The site on this bacterial catechol 2,3-dioxygenase-like lactoylglutathione lyase family enzyme poses a problem of mixed chemistry. Its largely helical surface sets nonpolar side chains beside acidic and basic ones, so a binder has to cover a greasy patch while accommodating charges of both signs. The binder here is a 120-residue nanobody. All structures and changes in binding are computed, and none is measured.

Target sequence: MAPQVSALDHLVLTVSDPEASVAFYTRVLGMRAERFLPADGTTRTALLFGAQKINLHVAGSEFAPHARAPRPGSADLCFLSPAPLSDWRAHLGALGVAVEEGPVPRTGATGPILSIYVRDPDGNLIEIANPAP

Starting nanobody: EVQLVESGGGLVQPGGSLRLSCAASGFTSRILAMAWFRQAPGKEREFVAESIGGYRPIYGASVVGRFTMSRDDSKNTVYLQMNSLRAEDTAVYYCAAESFEYLGTKYRYWGQGTLVTVSS

Structure prediction before any mutation:
Amino acid sequence: MAPQVSALDHLVLTVSDPEASVAFYTRVLGMRAERFLPADGTTRTALLFGAQKINLHVAGSEFAPHARAPRPGSADLCFLSPAPLSDWRAHLGALGVAVEEGPVPRTGATGPILSIYVRDPDGNLIEIANPAP
Amino acid sequence: EVQLVESGGGLVQPGGSLRLSCAASGFTSRILAMAWFRQAPGKEREFVAESIGGYRPIYGASVVGRFTMSRDDSKNTVYLQMNSLRAEDTAVYYCAAESFEYLGTKYRYWGQGTLVTVSS
């Protein structure tokens, strides 16, 4: 039997301004942030949500090994939320974050979803989705 | 040494206004968030307002529409404009901060507080 992967444990985002990214992902998206010190002695920042995380690299100071062409703004990410999109629209409006598109139907990994789109500080496309019936 | 110093507290009549200031100094990294809390006698500390850079401030339900928080990053200073003050706003008001260095520790730094008394 051939080996298989079972889950995405984490991904890395390359960012221009880690404080701006931390503010967006924690205050706007409701993630938790922490700093940690790996064995190589460099300080790293993680954004935690559900059973997953996003590790941050600062553009120009990426930790080896890293992506061949790490660039701020190169990601499209979709996050599921149990909160209704109406609550998301009110929350984003209160913070002054523009909704670029949606609600629109999309196909998610486990079935249909309803999505809205915003941008993070580097212009990454951020989809916030509810599962659809 | 990190310091947060509040000022602007005092005695004011109901319906009046006050402006509080909190000056931050001694931080070795940028300040991620600054906030105001208050504690009335015999009550637990209550969230008043929070500012995270780049986003509009958020407010506690008891003060929304009456208080306005602003932040001047060039001076590392936040302000709380308190309008339409009521007797229940009487409290010691505390400034608090979260730095990028200690993410996940909300709020590691606190001021000593400034007393606001709303009384006729």
């Amino acid at each position: 039997m051939a080996p298989q992967v079972s889950a995405l444990d984490h991904l890395v985002l390359t960012v221009s301004d880690p404080e701006a990214s931390v503010a967006f992902y924690t205050r706007v998206l409701g993630m938790r942030a922490e700093r940690f010190l790996p064995a190589d002695g460099t300080t790293r920042t993680a954004l935690l949500f559900g059973a997953q995380k996003i590790n941050l690299h600062v553009a120009g100071s990426e930790f080896a090994p890293h992506a061949r062409a790490p660039r701020p703004g190169s990601a499209d990410l979709c996050f599921l939320s149990p909160a209704p999109l109406s609550d998301w629209r009110a929350h984003l409006g209160a913070l002054g974050v523009a909704v670029e598109e949606g609600p629109v139907p999309r196909t998610g990994a486990t079935g249909p979803i309803l999505s809205i789109y915003v941008r993070d500080p580097d212009g990454n496309l951020i989809e916030i989705a509810n599962p659809a019936p | 040494e990190v310091q947060l110093v509040e000022s602007g507290g005092g005695l004011v009549q109901p319906g009046g206004s006050l402006r509080l200031s909190c000056a931050a100094s001694g931080f070795t990294s940028r300040i991620l968030a600054m906030a105001w809390f208050r504690q009335a006698p015999g009550k637990e500390r209550e969230f008043v307002a929070e500012s995270i850079g780049g986003y509009r401030p958020i407010y506690g339900a008891s003060v929304v529409g009456r208080f306005t928080m602003s932040r001047d990053d060039s001076k590392n200073t936040v302000y709380l404009q308190m309008n339409s003050l009521r007797a229940e706003d009487t409290a010691v008001y505390y400034c608090a901060a979260e730095s990028f260095e200690y993410l996940g520790t909300k709020y590691r730094y606190w001021g000593q507080g400034t007393l606001v008394t709303v009384s006729s």

Numbering runs sequentially along each chain, without an antibody scheme. In the starting model, binder R30 in CDR1 pairs with target D17 and E19. In CDR2, binder E50 pairs with target R27, Y55 covers a hydrophobic patch, and R56 hydrogen-bonds to the target's backbone. In CDR3, binder F100 and L103 lie against target V22 and R35. Each candidate is made from the baseline, the best design so far, and compared with it.

## Candidate 1: Y55→F and I58→T

Under Y55→F and I58→T, predicted binding is worse. In CDR2, binder Y55 contacts target A23, F24, V28, L95 and V97, while I58 grazes target L95. The mutations remove a hydroxyl at one position and add one at the other. The candidate has no reliable pose, and neither mutation can be singled out.

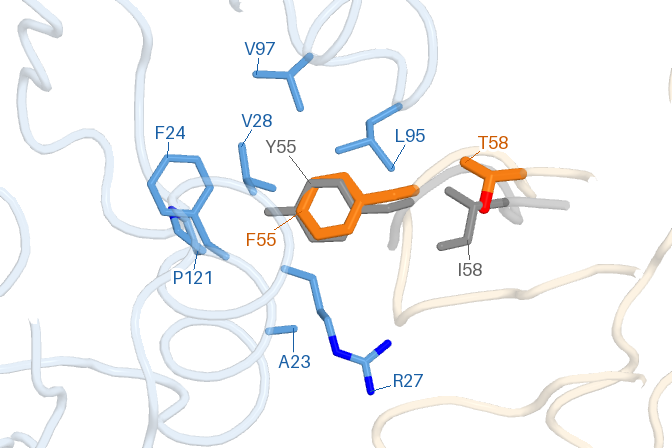
Y55→F and I58→T, with old side chains gray, new ones orange, and target residues including F24, V28 and L95 blue. Dashes in these pictures mark polar contacts in a single prediction; only those that persist from model to model count as bonds in the text.

## Candidate 2: Y55→M and F100→Y

With Y55→M and F100→Y, the binder is expected to bind far less tightly. A flexible chain replaces the ring on the hydrophobic patch, and a hydroxyl is added to the CDR3 ring that meets target P18, E19, V22 and R35. Either could disturb the fit, but the model cannot place this candidate with confidence.

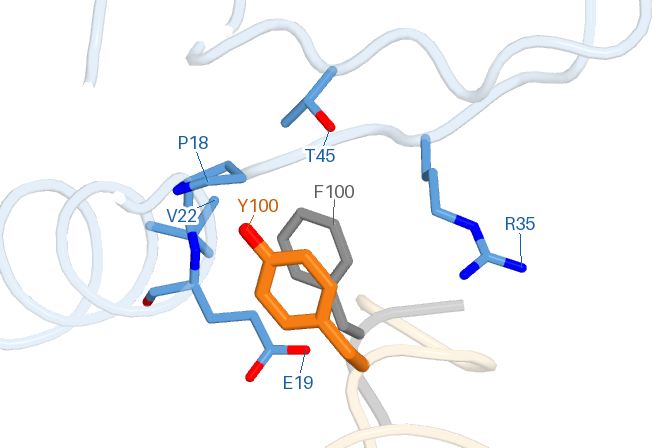
F100→Y beside target P18, E19, V22 and R35.

## Candidate 3: Y55→F and I58→W

Carrying Y55→F and I58→W, the binder forms a predicted interaction far weaker than the baseline's, with no dependable pose. Only position 58 differs from candidate 1, which suggests that bulky tryptophan is harder to accommodate near target L95 than threonine.

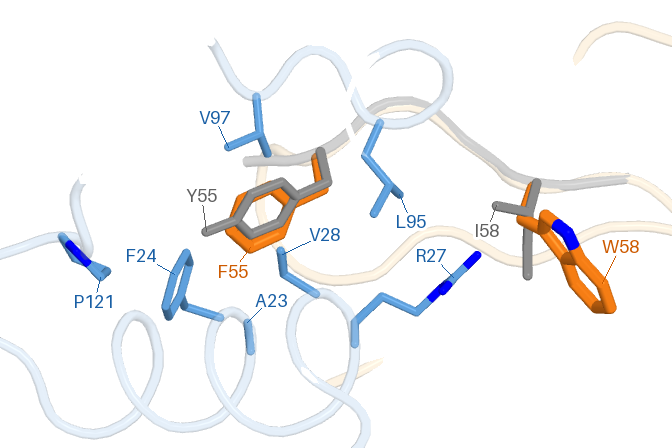
Y55→F and I58→W laid onto the earlier design's pose, near target F24, V28 and L95.

## Candidate 4: I52→T and K106→R

In a word, the prediction for I52→T and K106→R is better. The smaller T52 in CDR2 keeps isoleucine's contacts with target A23 and R27. In CDR3, K106 has no steady partner, whereas R106 rests against target R27 despite their like charges. Arginines can stack, and nearby binder acids may offset the repulsion.

Binder E50 also gains packing with target R27, as does binder I58 with target L95, while F100 loses packing with target P18 and R35. This comparison cannot divide the credit, and both mutations enter the baseline.

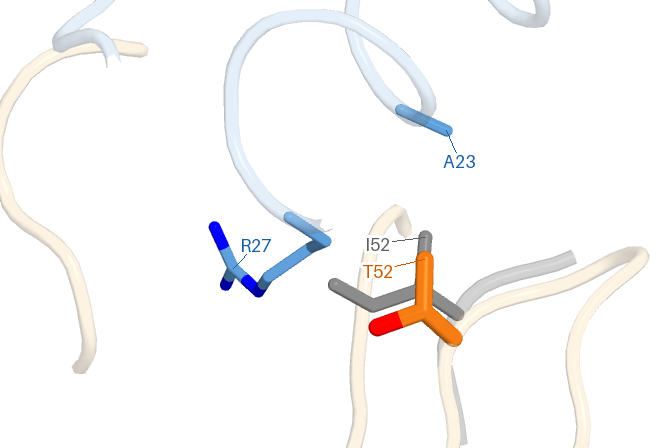
I52→T beside target A23 and R27.

## Candidate 5: E98→I and E101→I

The variant with E98→I and E101→I is predicted to bind far worse. In CDR3, E98 forms a salt bridge with target R27, and E101 only brushes target R35. Isoleucine cannot pair with either arginine. Losing the bridge is a plausible cause, though the paired mutations and an uncertain pose leave that open.

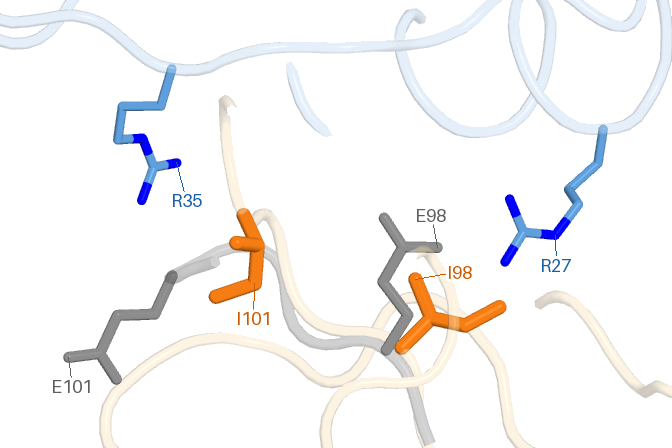
E98→I and E101→I laid onto the earlier design's pose, with target R27 and R35.

## Candidate 6: F100→Y and L103→E

Under F100→Y and L103→E, modelled binding is far worse, and no clear pose emerges. Binder F100 touches target E19 and V22 and hydrogen-bonds through its backbone to R35, while binder L103 covers target V22 and A33. Burying a carboxylate on those nonpolar residues is probably costly, but the tyrosine may also contribute.

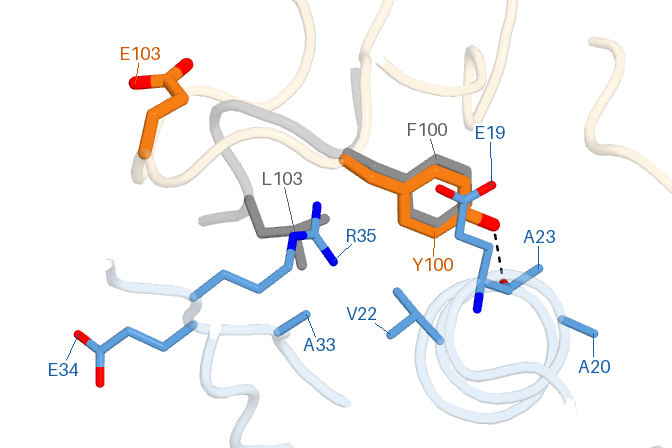
F100→Y and L103→E near target E19, V22, A33 and R35.

## Candidate 7: R30→K and L103→Y

With R30→K and L103→Y, the binder is expected to bind much less tightly. Lysine keeps the charge but lacks the branched group with which R30 bridges to target D17 and E19. Tyrosine needs more room than leucine beside target V22 and A33. Without a trustworthy pose, both explanations remain tentative.

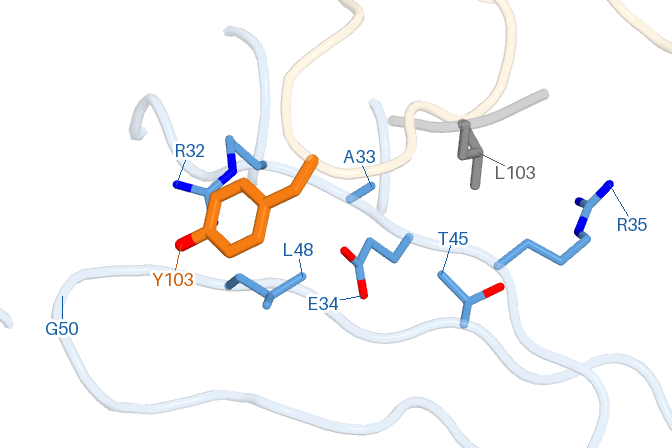
L103→Y laid onto the earlier design's pose, near target A33, E34 and R35.

## Candidate 8: L103→F

Carrying L103→F alone, the binder has a far weaker computed interaction than the baseline and no convincing placement. Phenylalanine is also hydrophobic, so the contact with target V22 and A33 seems to depend on leucine's smaller size or branched shape.

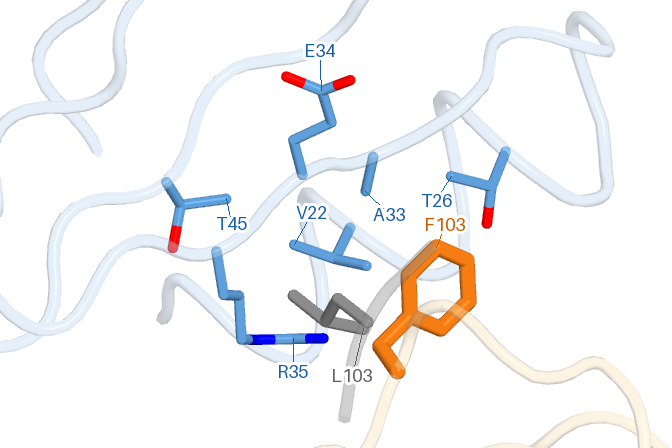
L103→F beside target V22, T26, A33 and R35.

## Candidate 9: L32→M and E50→D

In short, the prediction for L32→M and E50→D is far worse. Binder L32 in CDR1 contacts target V22 and A23, and E50 lies along target R27 in a salt bridge. Aspartate may be too short for that bridge, and methionine may fit less snugly, but the pose is too uncertain to tell.

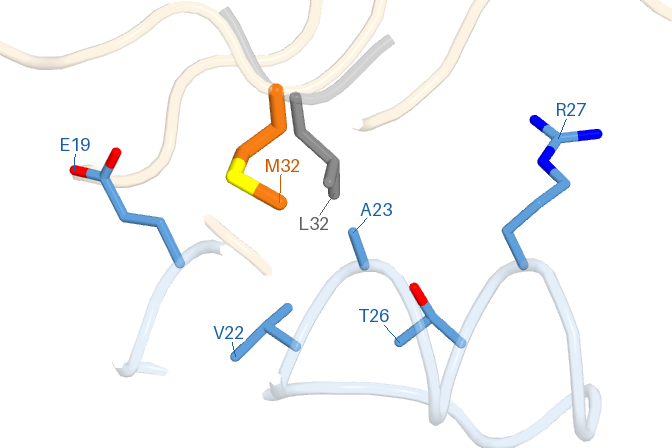
L32→M beside target V22, A23 and R27.

## Candidate 10: Y55→L

The Y55→L variant is predicted to bind about as well as the baseline. Leucine keeps target V28 and L95, gives up A23, F24 and V97, and reaches R27. Binder T52 gains a hydrogen bond to target R27 and binder L103 a contact with target R35, which may compensate. Neither ring nor hydroxyl seems essential here, although the baseline keeps Y55.

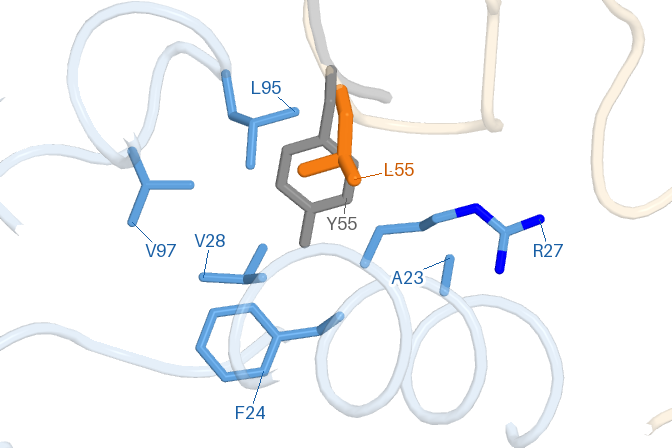
Y55→L among target F24, R27, V28, L95 and V97.

## Candidate 11: L32→S and R56→K

Under L32→S and R56→K, predicted binding is far worse, with the pose unresolved. Serine offers little nonpolar surface to target V22 and A23. In CDR2, R56 lies against target L95 and G96, hydrogen-bonds to the G93 backbone, and shares a backbone-to-backbone bond with L95. Lysine may reproduce that arrangement poorly, but either mutation could be responsible.

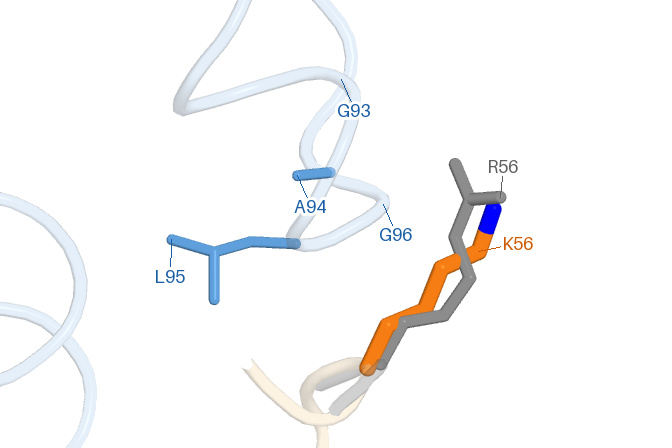
R56→K beside target G93, A94, L95 and G96.

## Candidate 12: T52→W and G104→S

With T52→W and G104→S, the binder is expected to bind far less tightly. Tryptophan may crowd target A23 and R27, where threonine fits. In CDR3, G104 makes a backbone-to-backbone hydrogen bond with target A33, which an added side chain could distort. No reliable structure distinguishes these possibilities.

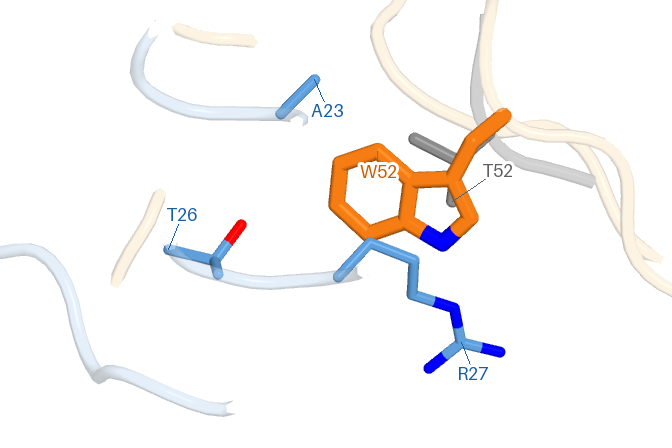
T52→W beside target A23, T26 and R27.

## Candidate 13: R56→E

Carrying R56→E, the binder forms a modelled interaction far weaker than the baseline's and finds no settled pose. Glutamate cannot donate arginine's hydrogen bond to the backbone of target G93. Its negative charge probably also suits this helix end poorly, since carbonyl oxygens are exposed there.

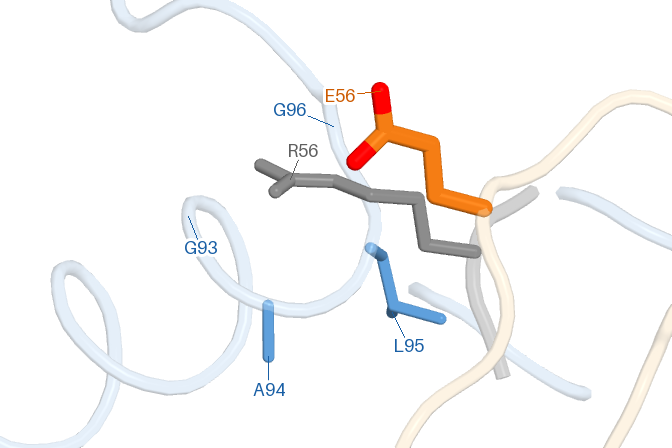
R56→E near target G93, A94, L95 and G96.

## Candidate 14: G54→L

One word sums up the prediction for G54→L: better. Glycine at this CDR2 position makes no lasting contact, while leucine reaches target A20. Covering that small nonpolar side chain likely extends the hydrophobic interface. L54 joins the baseline.

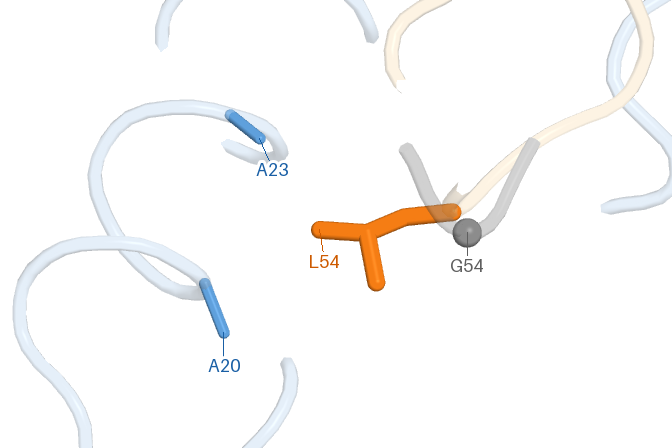
G54→L beside target A20 and A23.

## Candidate 15: F100→I

The F100→I variant is predicted to bind worse. Isoleucine still touches target E19 and V22, and its backbone makes a hydrogen bond to target R35 that the current baseline lacks. The contacts do not explain the loss, though a flat ring may cover this surface better.

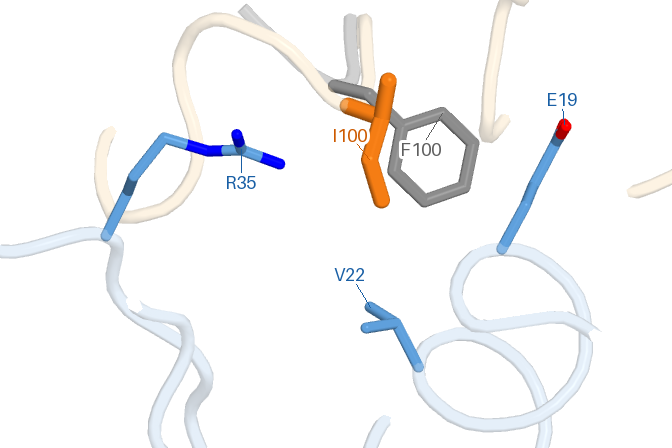
F100→I beside target E19, V22 and R35.

## Candidate 16: R56→W and P57→W

Under R56→W and P57→W, computed binding is far worse, and the binder cannot be placed reliably. R56 runs along target A94, L95 and G96 and bonds to the G93 backbone, while binder P57 just skims target A94. Adjacent tryptophans may disrupt that bond, and losing proline may reshape CDR2.

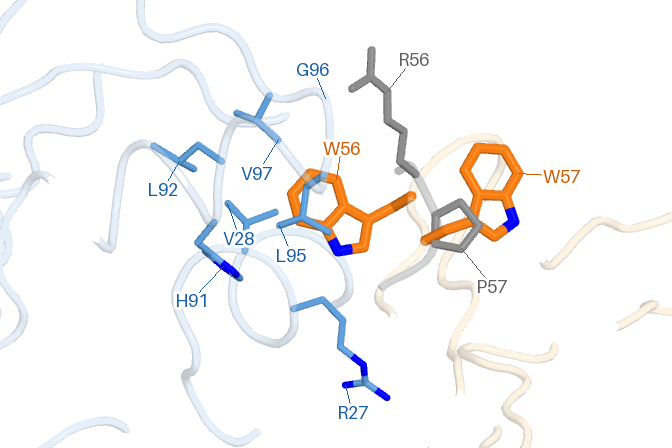
R56→W and P57→W laid onto the earlier design's pose, near target L95, G96 and V97.

## Candidate 17: S99→D and T105→V

With S99→D and T105→V, the binder is expected to bind more tightly. Neither CDR3 position touches the target steadily before or after, so contacts do not account for the gain. An effect on loop shape or overall charge is possible. Both mutations are carried forward, their separate contributions unknown.

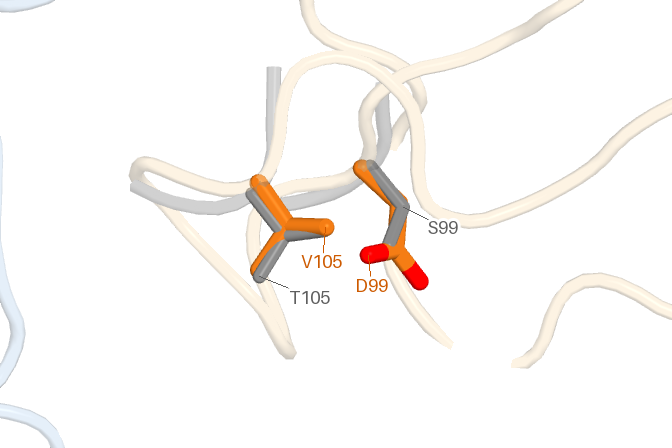
S99→D and T105→V, with no target residue close enough to be drawn.

## Candidate 18: T52→I

Carrying T52→I, the binder has a far weaker predicted interaction than the baseline. The restored isoleucine keeps the contact with target R27 and adds A23, and binder F100 gains target P18, but binder L54 loses target A20. The larger side chain may shift CDR2 enough to lift L54 away. This supports threonine in the present baseline, which keeps it, without proving that it caused the gain in candidate 4.

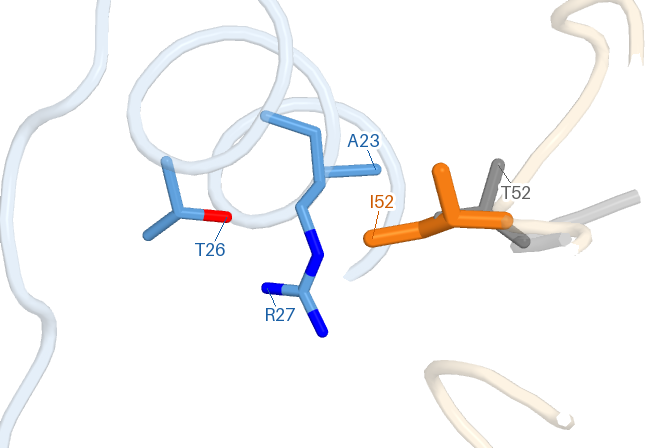
T52→I beside target A23, T26 and R27.

## The resulting design

The best design is candidate 17, which carries I52→T, G54→L, S99→D, T105→V and K106→R. It is predicted to bind far better than the start, with a confidently modelled interface.

Final nanobody: EVQLVESGGGLVQPGGSLRLSCAASGFTSRILAMAWFRQAPGKEREFVAESTGLYRPIYGASVVGRFTMSRDDSKNTVYLQMNSLRAEDTAVYYCAAEDFEYLGVRYRYWGQGTLVTVSS

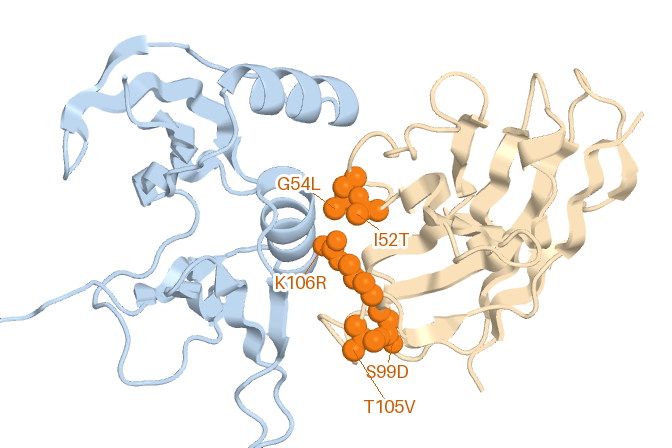
The whole final complex, with the target pale blue, the binder pale orange, and side chains that differ from the start as orange spheres.

## What this target wants

The predictions favor a binder that surrounds target R27, with glutamates at 50 and 98 forming salt bridges and with T52 and R106 alongside. Binder R30 pairs with target E19, and R56 donates a hydrogen bond to the backbone of target G93. Of these binder positions, only 52 and 56 are tested singly.

On the nonpolar surface, the predictions favor leucine at binder 32, 54 and 103, which between them cover target A20, V22, A23 and A33. They prefer phenylalanine at 100 against target E19 and V22. Tyrosine or leucine serves at 55 beside target V28 and L95, with binder I58 nearby. The D99 and V105 pair is also favored, despite making no steady contact.

The clearest things to avoid are an acid at 56, an aromatic ring at 103, and isoleucine at 100 or, in the final design, at 52. Paired mutations also caution against shortening or removing the acids around target R27, and against tryptophan in CDR2. Added hydrophobic bulk appears to help where it reaches uncovered surface, as at 54, but tends to lower predicted binding where a side chain already fits.